# Shaping a minibinder against an RTX toxin-activating acyltransferase

The target is the RTX toxin-activating lysine-acyltransferase of a Nitrospirota bacterium, possibly just one domain of it. The site consists mostly of loops, with a few helix and strand residues, and mixes hydrophobic and charged side chains.

Target sequence: MRHASDIRRTVMTDQRPTDRVSAPEGDRMPSRSGGENQETAAAAVNAALLGEIAWLMMRSPVHRHLFLADLEWLVAPPLKLKQFRLFRRDRVPVAFVSWGLLTDEVEQRVVNGVWRLQPGDWKAGDRLWVVDVVAPYGGLDAITEDLRKRVFPDRTFKVLRPASEGGRPFVEELRGVQVT

Starting minibinder, 76 residues: SDEAYRMLTPEEQREFRRFLEARAAVLRREAPRDALARAQLRTAEELLELLASPEGQYFNRLGRSHVAKLKEYLAA

Predicted structure:
């Protein structure tokens, strides 16, 4: 598990499989089939982590005008899949990045400007996309370099780039530093 | 619902910016005496700054439904 760079290195909260966030405060969840108690708790979205991301979104001029309900499709799925990186400075969250592995069909919707992914879309194909970036304090170049060097060093991935002069955002393809 | 989350086209963004500018002008006159107008003005000016910023455009995930709701709020 070298290089789980996006999760292990940037997170103080316990999200690693080896450090099971078990003993949930609500170990006495509503009765369900016996096979769900431990695995369901381990798969649950960490409320403290969600709170840190929501805190960053509150400070983002765009994200603060989204609906609270948007957390369900925009934030919860990448957290459950561990397809995110939370950046910190002196233990304080400063940026959040999420990504998806999209099918051709979902990619076409995104290219046409429809960014709402269903929960199942986040890990359904092989087209690697940065889906969201919450960086209210800037640092996009540093975030991009961390993605290229540490998160996706051997992959090609796609990001949305702003166009000059209020034109449409466009897709940029980026290469991890190990891609020849 | 997919249409509700469609990003604005450049033309739609320019129209939204014009709406925000016009609305902000009215709200600036009302804000000294109206707490709601002050909150609405702050939102309108923040959105204008977002639309003018390359970094803001990079992160823009506002869909048609969000914009419609913002217009409703700002015109209230």
């Amino acid at each position: 598990m070298r290089h789980a760079s996006d999760i292990r290195r940037t997170v103080m909260t316990d999200q690693r499989p080896t450090d099971r966030v078990s003993a949930p405060e609500g170990d006495r969840m509503p009765s369900r089939s016996g096979g769900e108690n431990q695995e369901t708790a381990a798969a649950a979205v960490n409320a403290a982590l969600l709170g840190e991301i929501a805190w960053l979104m509150m400070r983002s001029p765009v994200h603060r005008h989204l609906f609270l309900a948007d957390l369900e499709w925009l934030v919860a799925p990448p957290l459950k899949l561990k397809q995110f990186r939370l950046f910190r400075r002196d233990r304080v969250p400063v940026a959040f990045v999420s990504w998806g592995l999209l099918t051709d069909e979902v990619e076409q919707r995104v290219v046409n400007g429809v960014w709402r992914l269903q929960p199942g879309d986040w890990k359904a194909g092989d087209r690697l996309w940065v889906v969201d970036v919450v960086a209210p304090y800037g640092g996009l170049d540093a975030i991009t370099e961390d993605l290229r060097k540490r998160v996706f060093p051997d992959r090609t991935f796609k990001v949305l780039r702003p166009a000059s002069e209020g034109g449409r955002p466009f897709v940029e393809e980026l290469r991890g530093v190990q891609v020849t | 619902s997919d249409e509700a989350y469609r990003m604005l086209t450049p033309e739609e963004q320019r129209e939204f910016r014009r709406f925000l500018e016009a609305r902000a002008a009215v709200l600036r006159r009302e804000a000294p005496r109206d707490a709601l107008a002050r909150a609405q003005l702050r939102t309108a000016e923040e959105l204008l700054e977002l639309l003018a910023s390359p970094e803001g455009q990079y992160f823009n995930r506002l869909g048609r439904s969000h914009v419609a709701k913002l217009k409703e709020y700002l015109a209230a």

Every structure and every effect on binding here is predicted by computer, not measured. Each step alters the best design so far, and its swaps are kept only where stated. Swaps are always in the binder; three-letter residue names belong to the target unless marked as the binder's.

## Step 1

Q: We change arginine 6 to valine, methionine 7 to tyrosine, glutamate 46 to leucine and tyrosine 58 to isoleucine. The first two, in the binder's opening loop, meet Asn112 through Trp115. The glutamate, in helix 2, bonds with Arg64 and His65, and the tyrosine, in helix 3, covers Leu140 and Leu160 through Pro162. Is this a gain or a loss?

A: A predicted loss. Position 6 lets go, position 7 loses its backbone hydrogen bond to Gly113, and the isoleucine reaches only Pro162 and Pro169. Leucine cannot replace the salt bridge to Arg64. The missing polar bonds plausibly contribute, though no single swap can be blamed.

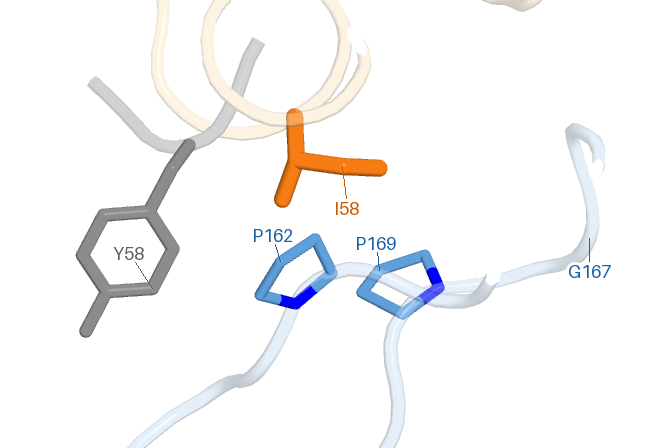
Tyrosine 58 to isoleucine near Pro162 and Pro169, with the old side chain overlaid on the new pose in gray, the new one in orange and target residues in blue. The close-ups each come from a single predicted structure, whose polar contacts are dashed; only those that persist from model to model count as bonds in the text.

## Step 2

Q: Take glutamine 57 to serine and lysine 69 to arginine. The glutamine, in helix 3, grazes Pro162 and Pro169; the lysine, in helix 4, rests on Phe67. Does this tend to improve or spoil binding?

A: It tends to improve predicted binding, and both swaps are kept. The binder shifts, and the serine hydrogen-bonds to the Ala163 backbone while touching Ala163 and Pro169. The arginine stays on Phe67. A short polar side chain may fit closer against the target loop, but either swap could be responsible.

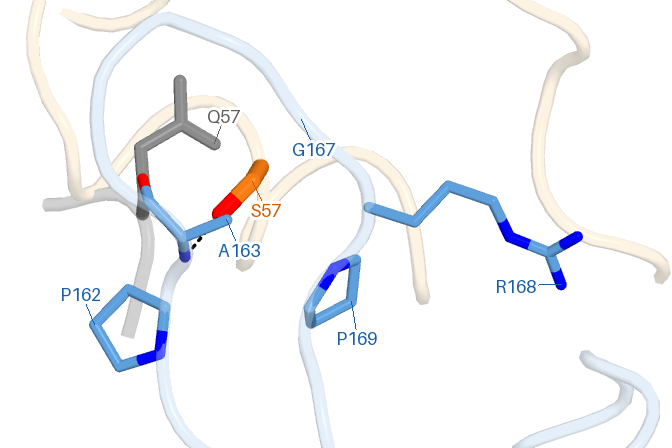
Glutamine 57 to serine beside Pro162, Ala163 and Pro169.

## Step 3

Q: Consider leucine 47 to histidine, leucine 50 to methionine, proline 54 to phenylalanine and arginine 61 to leucine. The helix 2 leucines cover His65, Pro61 and Val62. In helix 3, the proline skims Pro162 through Ser164, and the arginine lies on Trp115 and Leu160 while bonding to Val131 and Asp132. Would ordering this give us a better binder?

A: No, a far worse one is predicted. Positions 47 and 50 keep their partners, and position 54 stays marginal. Leucine 61 settles among Val62, His63, Leu66 and Leu74, which probably fails to repay the lost salt bridge to Asp132.

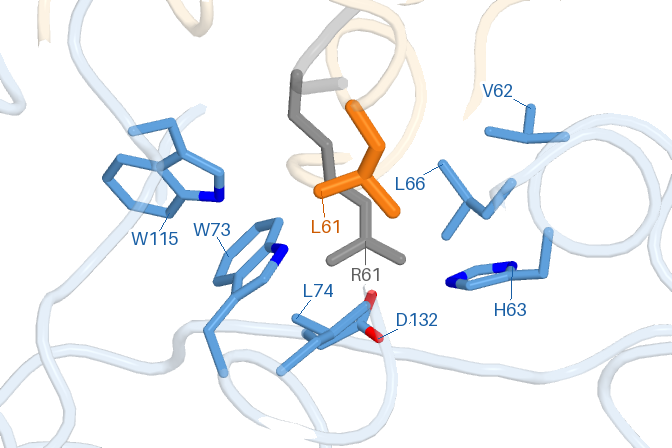
Arginine 61 to leucine among Val62, Leu66, Trp115 and Asp132.

## Step 4

Q: Now try arginine 6 to valine and arginine 69 to tryptophan. The first arginine bonds to the Asn112 backbone and touches Val114; the second leans on Phe67. Would this mature affinity?

A: No, it erodes predicted affinity. The tryptophan still meets Phe67, but the valine only brushes the Val114 loop, and the shifted binder loses its bond to Ala163. Valine's short, nonpolar side chain cannot bond to Asn112, which may explain part of the cost.

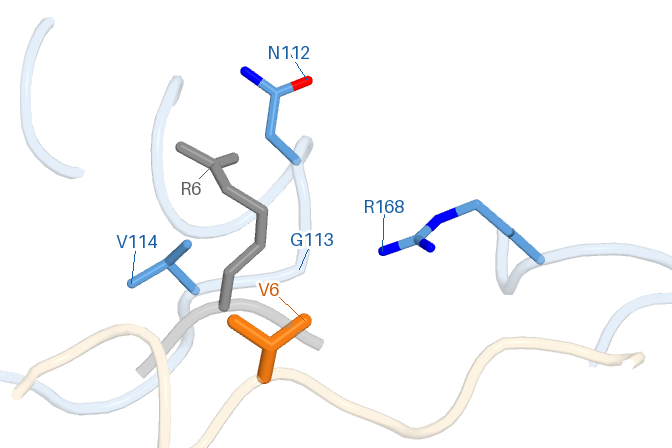
Arginine 6 to valine beside Asn112, Gly113 and Val114.

## Step 5

Q: We make phenylalanine 59 to aspartate, arginine 61 to tryptophan, leucine 62 to serine and leucine 70 to phenylalanine. In that order, the old residues graze Val62, pair with Asp132, cover Leu66 and Trp73, and touch Phe67. An improvement or a regression?

A: A large predicted regression. The tryptophan lies against Trp115 and Asp132 but has no charge to offer. Positions 59 and 62 hold no lasting contact, while position 70 adds His65. Losing both a salt bridge and hydrophobic cover is a likely cause.

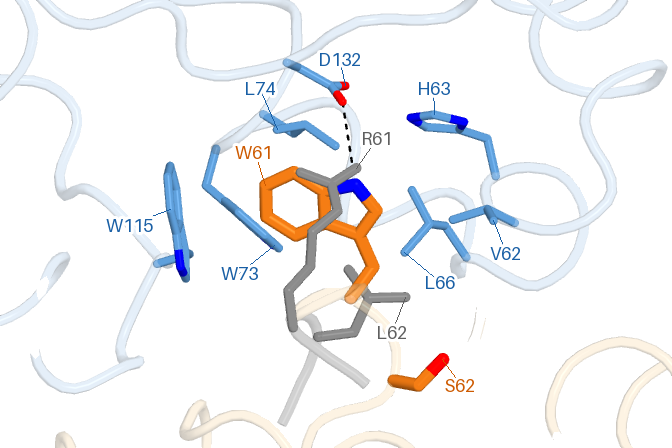
Arginine 61 to tryptophan and leucine 62 to serine near Leu66, Trp73, Trp115 and Asp132.

## Step 6

Q: Here we have leucine 50 to threonine and arginine 69 to glutamine. The leucine spans Pro61 and Val62, and the arginine lies on Phe67. True or false: binding changes very little.

A: False; modelled binding deteriorates. The threonine keeps only Pro61, the glutamine hardly reaches Phe67, and helix 2 loses some of its hold on His65. Both replacements may be too short for these surfaces.

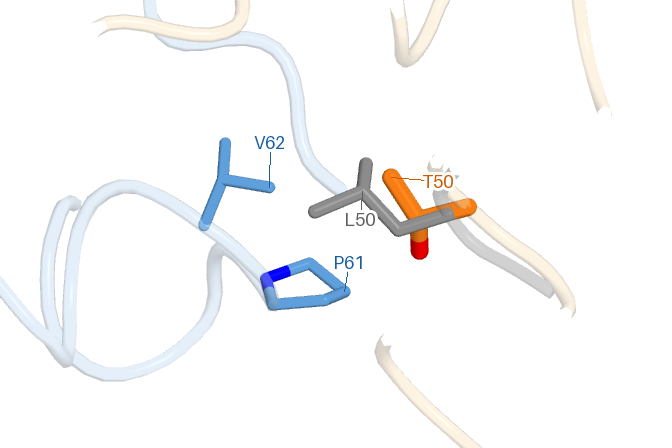
Leucine 50 to threonine opposite Pro61 and Val62.

## Step 7

Q: Suppose we change only glycine 56 to arginine, at a helix 3 position with no stable target contact. A gain or a loss, in your view?

A: Seemingly a loss, as computed. The arginine merely skims Leu140, while the binder moves and its Ser57 loses the bond to Ala163. The added bulk seems to disturb the fit without earning a firm contact of its own.

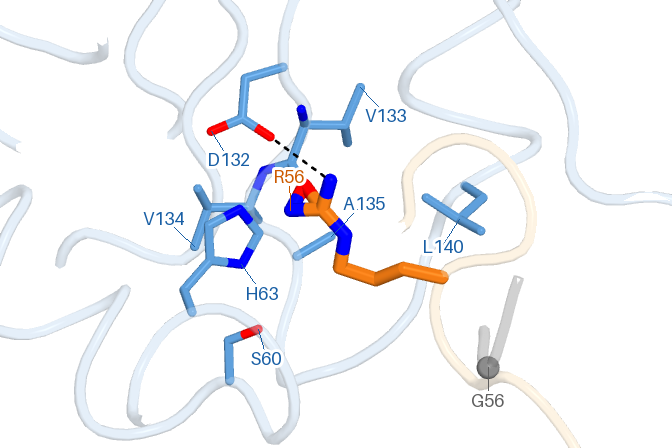
Glycine 56 to arginine near His63, Val133, Ala135 and Leu140.

## Step 8

Q: Next are glutamate 46 to lysine and leucine 47 to isoleucine. Both old residues touch His65, and the glutamate also hydrogen-bonds to it and pairs with Arg64. Should this improve or spoil binding?

A: It is predicted to spoil it badly. The isoleucine still meets His65, but the lysine finds no steady partner. Placing a positive charge near Arg64 is the likelier culprit, although the swaps are not tested apart.

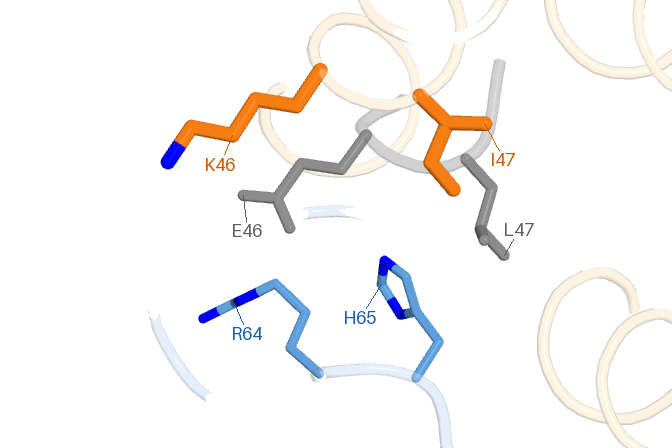
Glutamate 46 to lysine and leucine 47 to isoleucine beside Arg64 and His65.

## Step 9

Q: In the opening loop we change tyrosine 5 to asparagine. The tyrosine rests against Arg116. Would ordering this give us a better binder?

A: Yes, a better one by prediction, and the swap is kept. The asparagine also rests against Arg116, and binder Leu62 gains contact with Trp115. The ring appears unnecessary here, though the contacts do not clearly explain the gain.

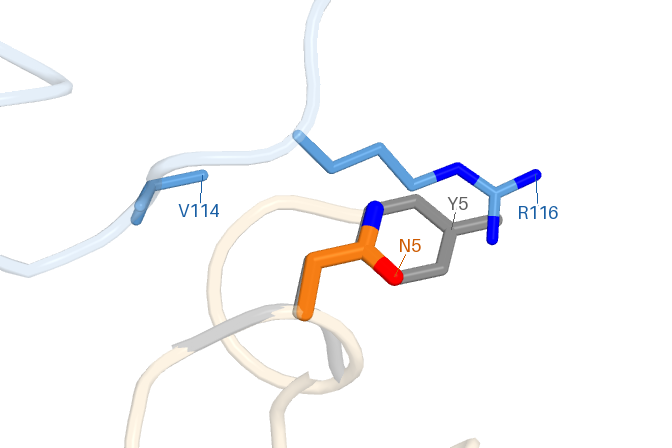
Tyrosine 5 to asparagine beside Val114 and Arg116.

## Step 10

Q: Consider aspartate 2 to tryptophan, glutamate 55 to glutamine, phenylalanine 59 to asparagine and histidine 66 to leucine. The aspartate pairs with Arg109, the glutamate touches Val62, and the phenylalanine grazes it. The histidine bonds to the His65 backbone and lies on Leu66 and Phe67. Is this an affinity-maturing change?

A: No, predicted affinity falls sharply. No reliable bound arrangement emerges, so new contacts cannot be read. Removing a salt bridge and a hydrogen bond together may be too costly.

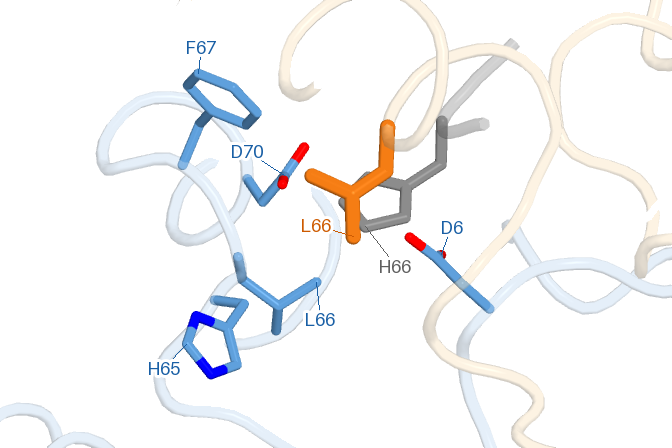
Histidine 66 to leucine with His65, Leu66, Phe67 and Asp70.

## Step 11

Q: We try glutamine 13 to glycine, leucine 47 to methionine, proline 54 to methionine and serine 57 to aspartate. The glutamine, in helix 1, bonds to the backbone of Gly167, and the serine to that of Ala163. The proline skims the same loop, and the leucine touches His65. An improvement or a regression?

A: A steep computed regression, with the binder's placement left uncertain. Neither glycine nor charged aspartate has a side-chain donor for a backbone carbonyl, so the hold on this loop may fail. Glycine could also loosen helix 1.

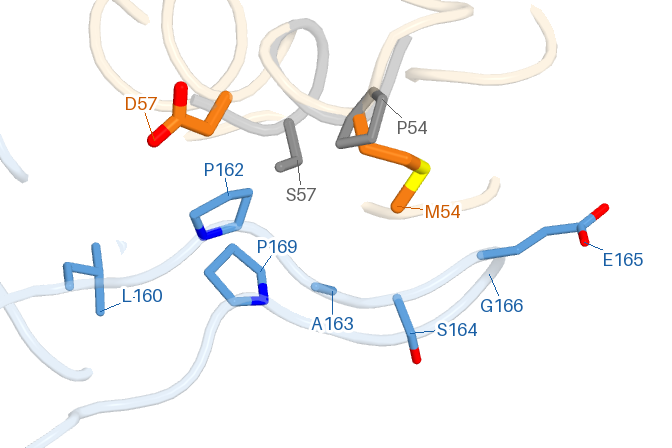
Serine 57 to aspartate and proline 54 to methionine near Pro162, Ala163, Ser164 and Pro169.

## Step 12

Q: The only swap is leucine 50 to isoleucine, where the leucine covers Pro61 and Val62. True or false: binding changes very little.

A: False; predicted binding deteriorates greatly. The isoleucine keeps Pro61 but loses Val62, and binder Leu62 leaves Trp115. Like the threonine in step 6, isoleucine branches next to the backbone and misses Val62, which suggests that shape matters here as well as hydrophobicity.

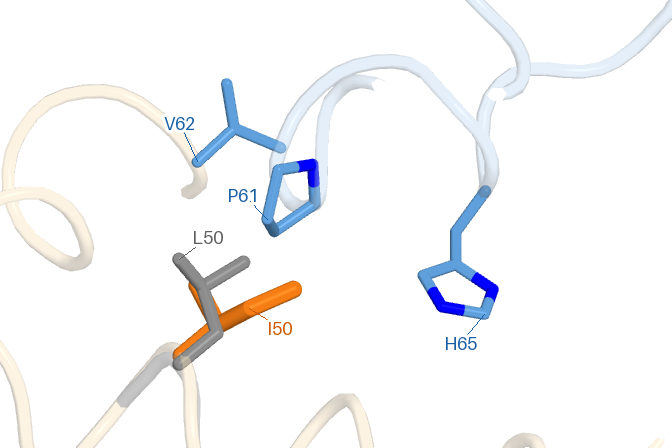
Leucine 50 to isoleucine beside Pro61, Val62 and His65.

## Step 13

Q: Take arginine 61 to lysine and arginine 69 to glutamine. The former arginine lies on Trp115 and Leu160 and pairs with Asp132; the latter touches Phe67. Would you call this a gain or a loss?

A: A heavy predicted loss. The glutamine keeps Phe67. The lysine keeps Trp115 and bonds to the Val131 backbone, but loses Leu160 and Asp132. Arginine's reach and flat head may matter beyond its charge, though the glutamine could share the blame.

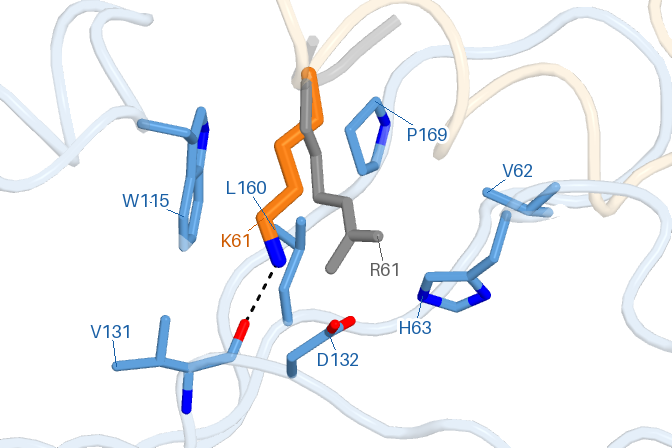
Arginine 61 to lysine among Trp115, Val131, Asp132 and Leu160.

## Step 14

Q: Now come arginine 42 to glutamine and glutamate 55 to tyrosine. The arginine, in helix 2, has no regular target partner, and the glutamate touches Val62. Does this improve or spoil binding?

A: It seems to do neither in the prediction, so the swaps are dropped. Position 42 stays free, and the tyrosine keeps Val62 while adding Pro162. An extra contact need not bring a benefit.

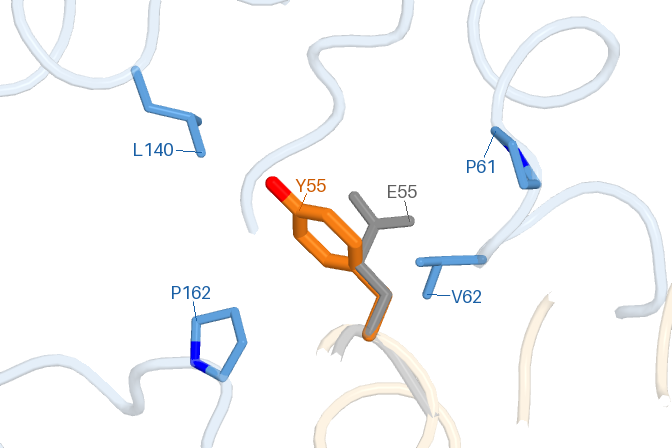
Glutamate 55 to tyrosine near Val62, Leu140 and Pro162.

## Step 15

Q: We change glutamate 46 to methionine and asparagine 60 to aspartate. The glutamate holds Arg64 and His65, and the asparagine, in helix 3, bonds to the Gly167 backbone. Would ordering this give us a better binder?

A: No, it is expected to be far worse, and no dependable pose is found. Methionine cannot form the salt bridge, and aspartate lacks asparagine's amide donor. Either loss could matter.

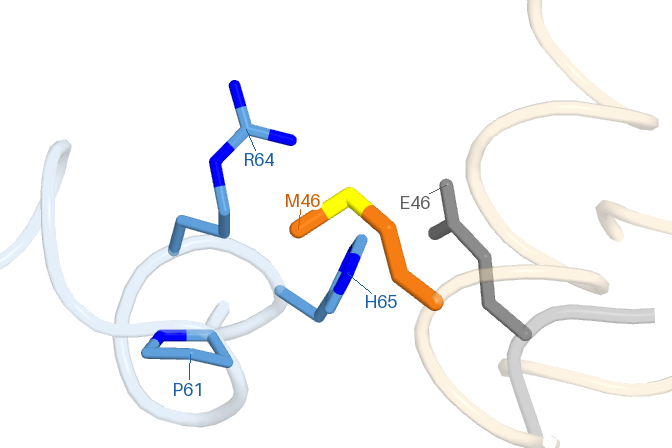
Glutamate 46 to methionine with Pro61, Arg64 and His65.

## Step 16

Q: Consider glutamate 55 to aspartate and arginine 61 to proline. The glutamate meets Val62, and the arginine meets Trp115, Leu160 and Asp132. Would this mature affinity?

A: No, it severely erodes modelled affinity. In a shifted pose, the aspartate's backbone bonds to Arg161, and the proline touches Val62, His63, Leu66 and Trp115. The bonds to Asp132 and Ala163 are gone, a likely cost, and proline may also strain helix 3.

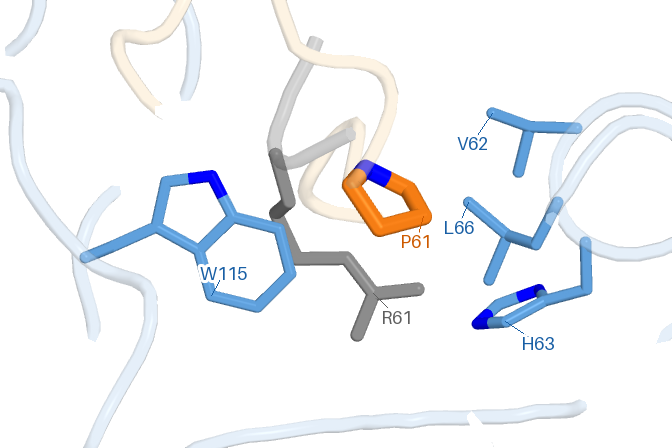
Arginine 61 to proline among Val62, His63, Leu66 and Trp115.

## Step 17

Q: We make alanine 25 to arginine, arginine 33 to glycine, tyrosine 58 to methionine and leucine 62 to phenylalanine. The first two, in helix 1 and a loop, have no lasting target contact. The tyrosine covers Val62, Leu160 and Pro162, and the leucine covers Leu66 and Trp115. An improvement or a regression?

A: A predicted improvement, and all four swaps are kept. Positions 25 and 33 stay free. Both helix 3 positions keep their partners, with methionine adding Arg161 and Pro169 and phenylalanine adding Val62. A flexible chain and a broad ring may fill this hydrophobic patch well enough to outweigh a lost bond from binder His66 to the His65 backbone, though no swap is tested alone.

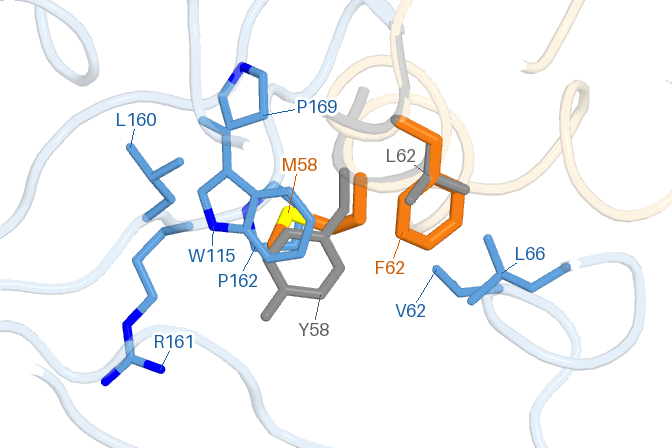
Tyrosine 58 to methionine and leucine 62 to phenylalanine among Val62, Leu66, Trp115, Leu160 and Pro169.

## What this target wants

The best design overall comes from step 17 and is predicted to bind far better than the start. It carries binder residues Asn5, Arg25, Gly33, Ser57, Met58, Phe62 and Arg69.

Final sequence: SDEANRMLTPEEQREFRRFLEARARVLRREAPGDALARAQLRTAEELLELLASPEGSMFNRFGRSHVARLKEYLAA

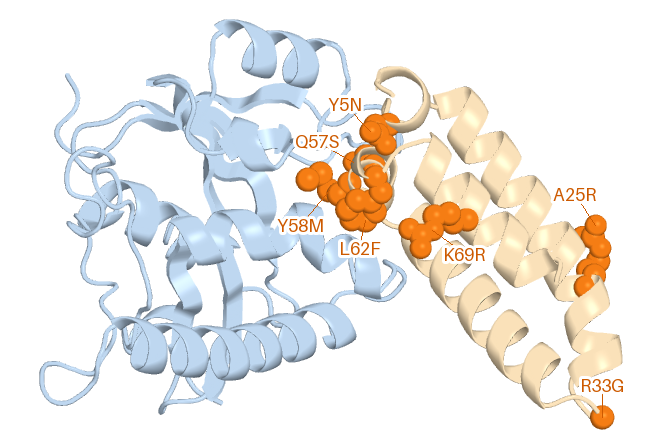
The final complex, with the target in pale blue, the binder in pale orange and side chains that differ from the start as orange spheres.

The predictions favor two charged anchors: binder Glu46 against target Arg64 and His65, and binder Arg61 against target Asp132 and Trp115. Every variant replacing either fares worse, though always alongside other swaps.

They also favor well-shaped hydrophobic side chains around target Val62: leucine at binder position 50, methionine at 58 and phenylalanine at 62. Nearby, binder Thr43 and Leu47 cover target His65, while binder His66, Arg69 and Leu70 surround target Phe67, with that arginine also pairing with target Asp70.

Along the target's loops, the favored design makes hydrogen bonds to the backbone. Small polar side chains at binder positions 57 and 60 meet Ala163 and Gly167, while arginine 6 and the backbone of methionine 7 meet Asn112 and Gly113. Aspartate 2 adds a salt bridge to Arg109, and asparagine is preferred to tyrosine at position 5.

The predictions argue against removing or reversing the anchor charges, branching next to the backbone at position 50, and putting arginine in place of glycine 56. Even a swap as mild as leucine to isoleucine deserves checking.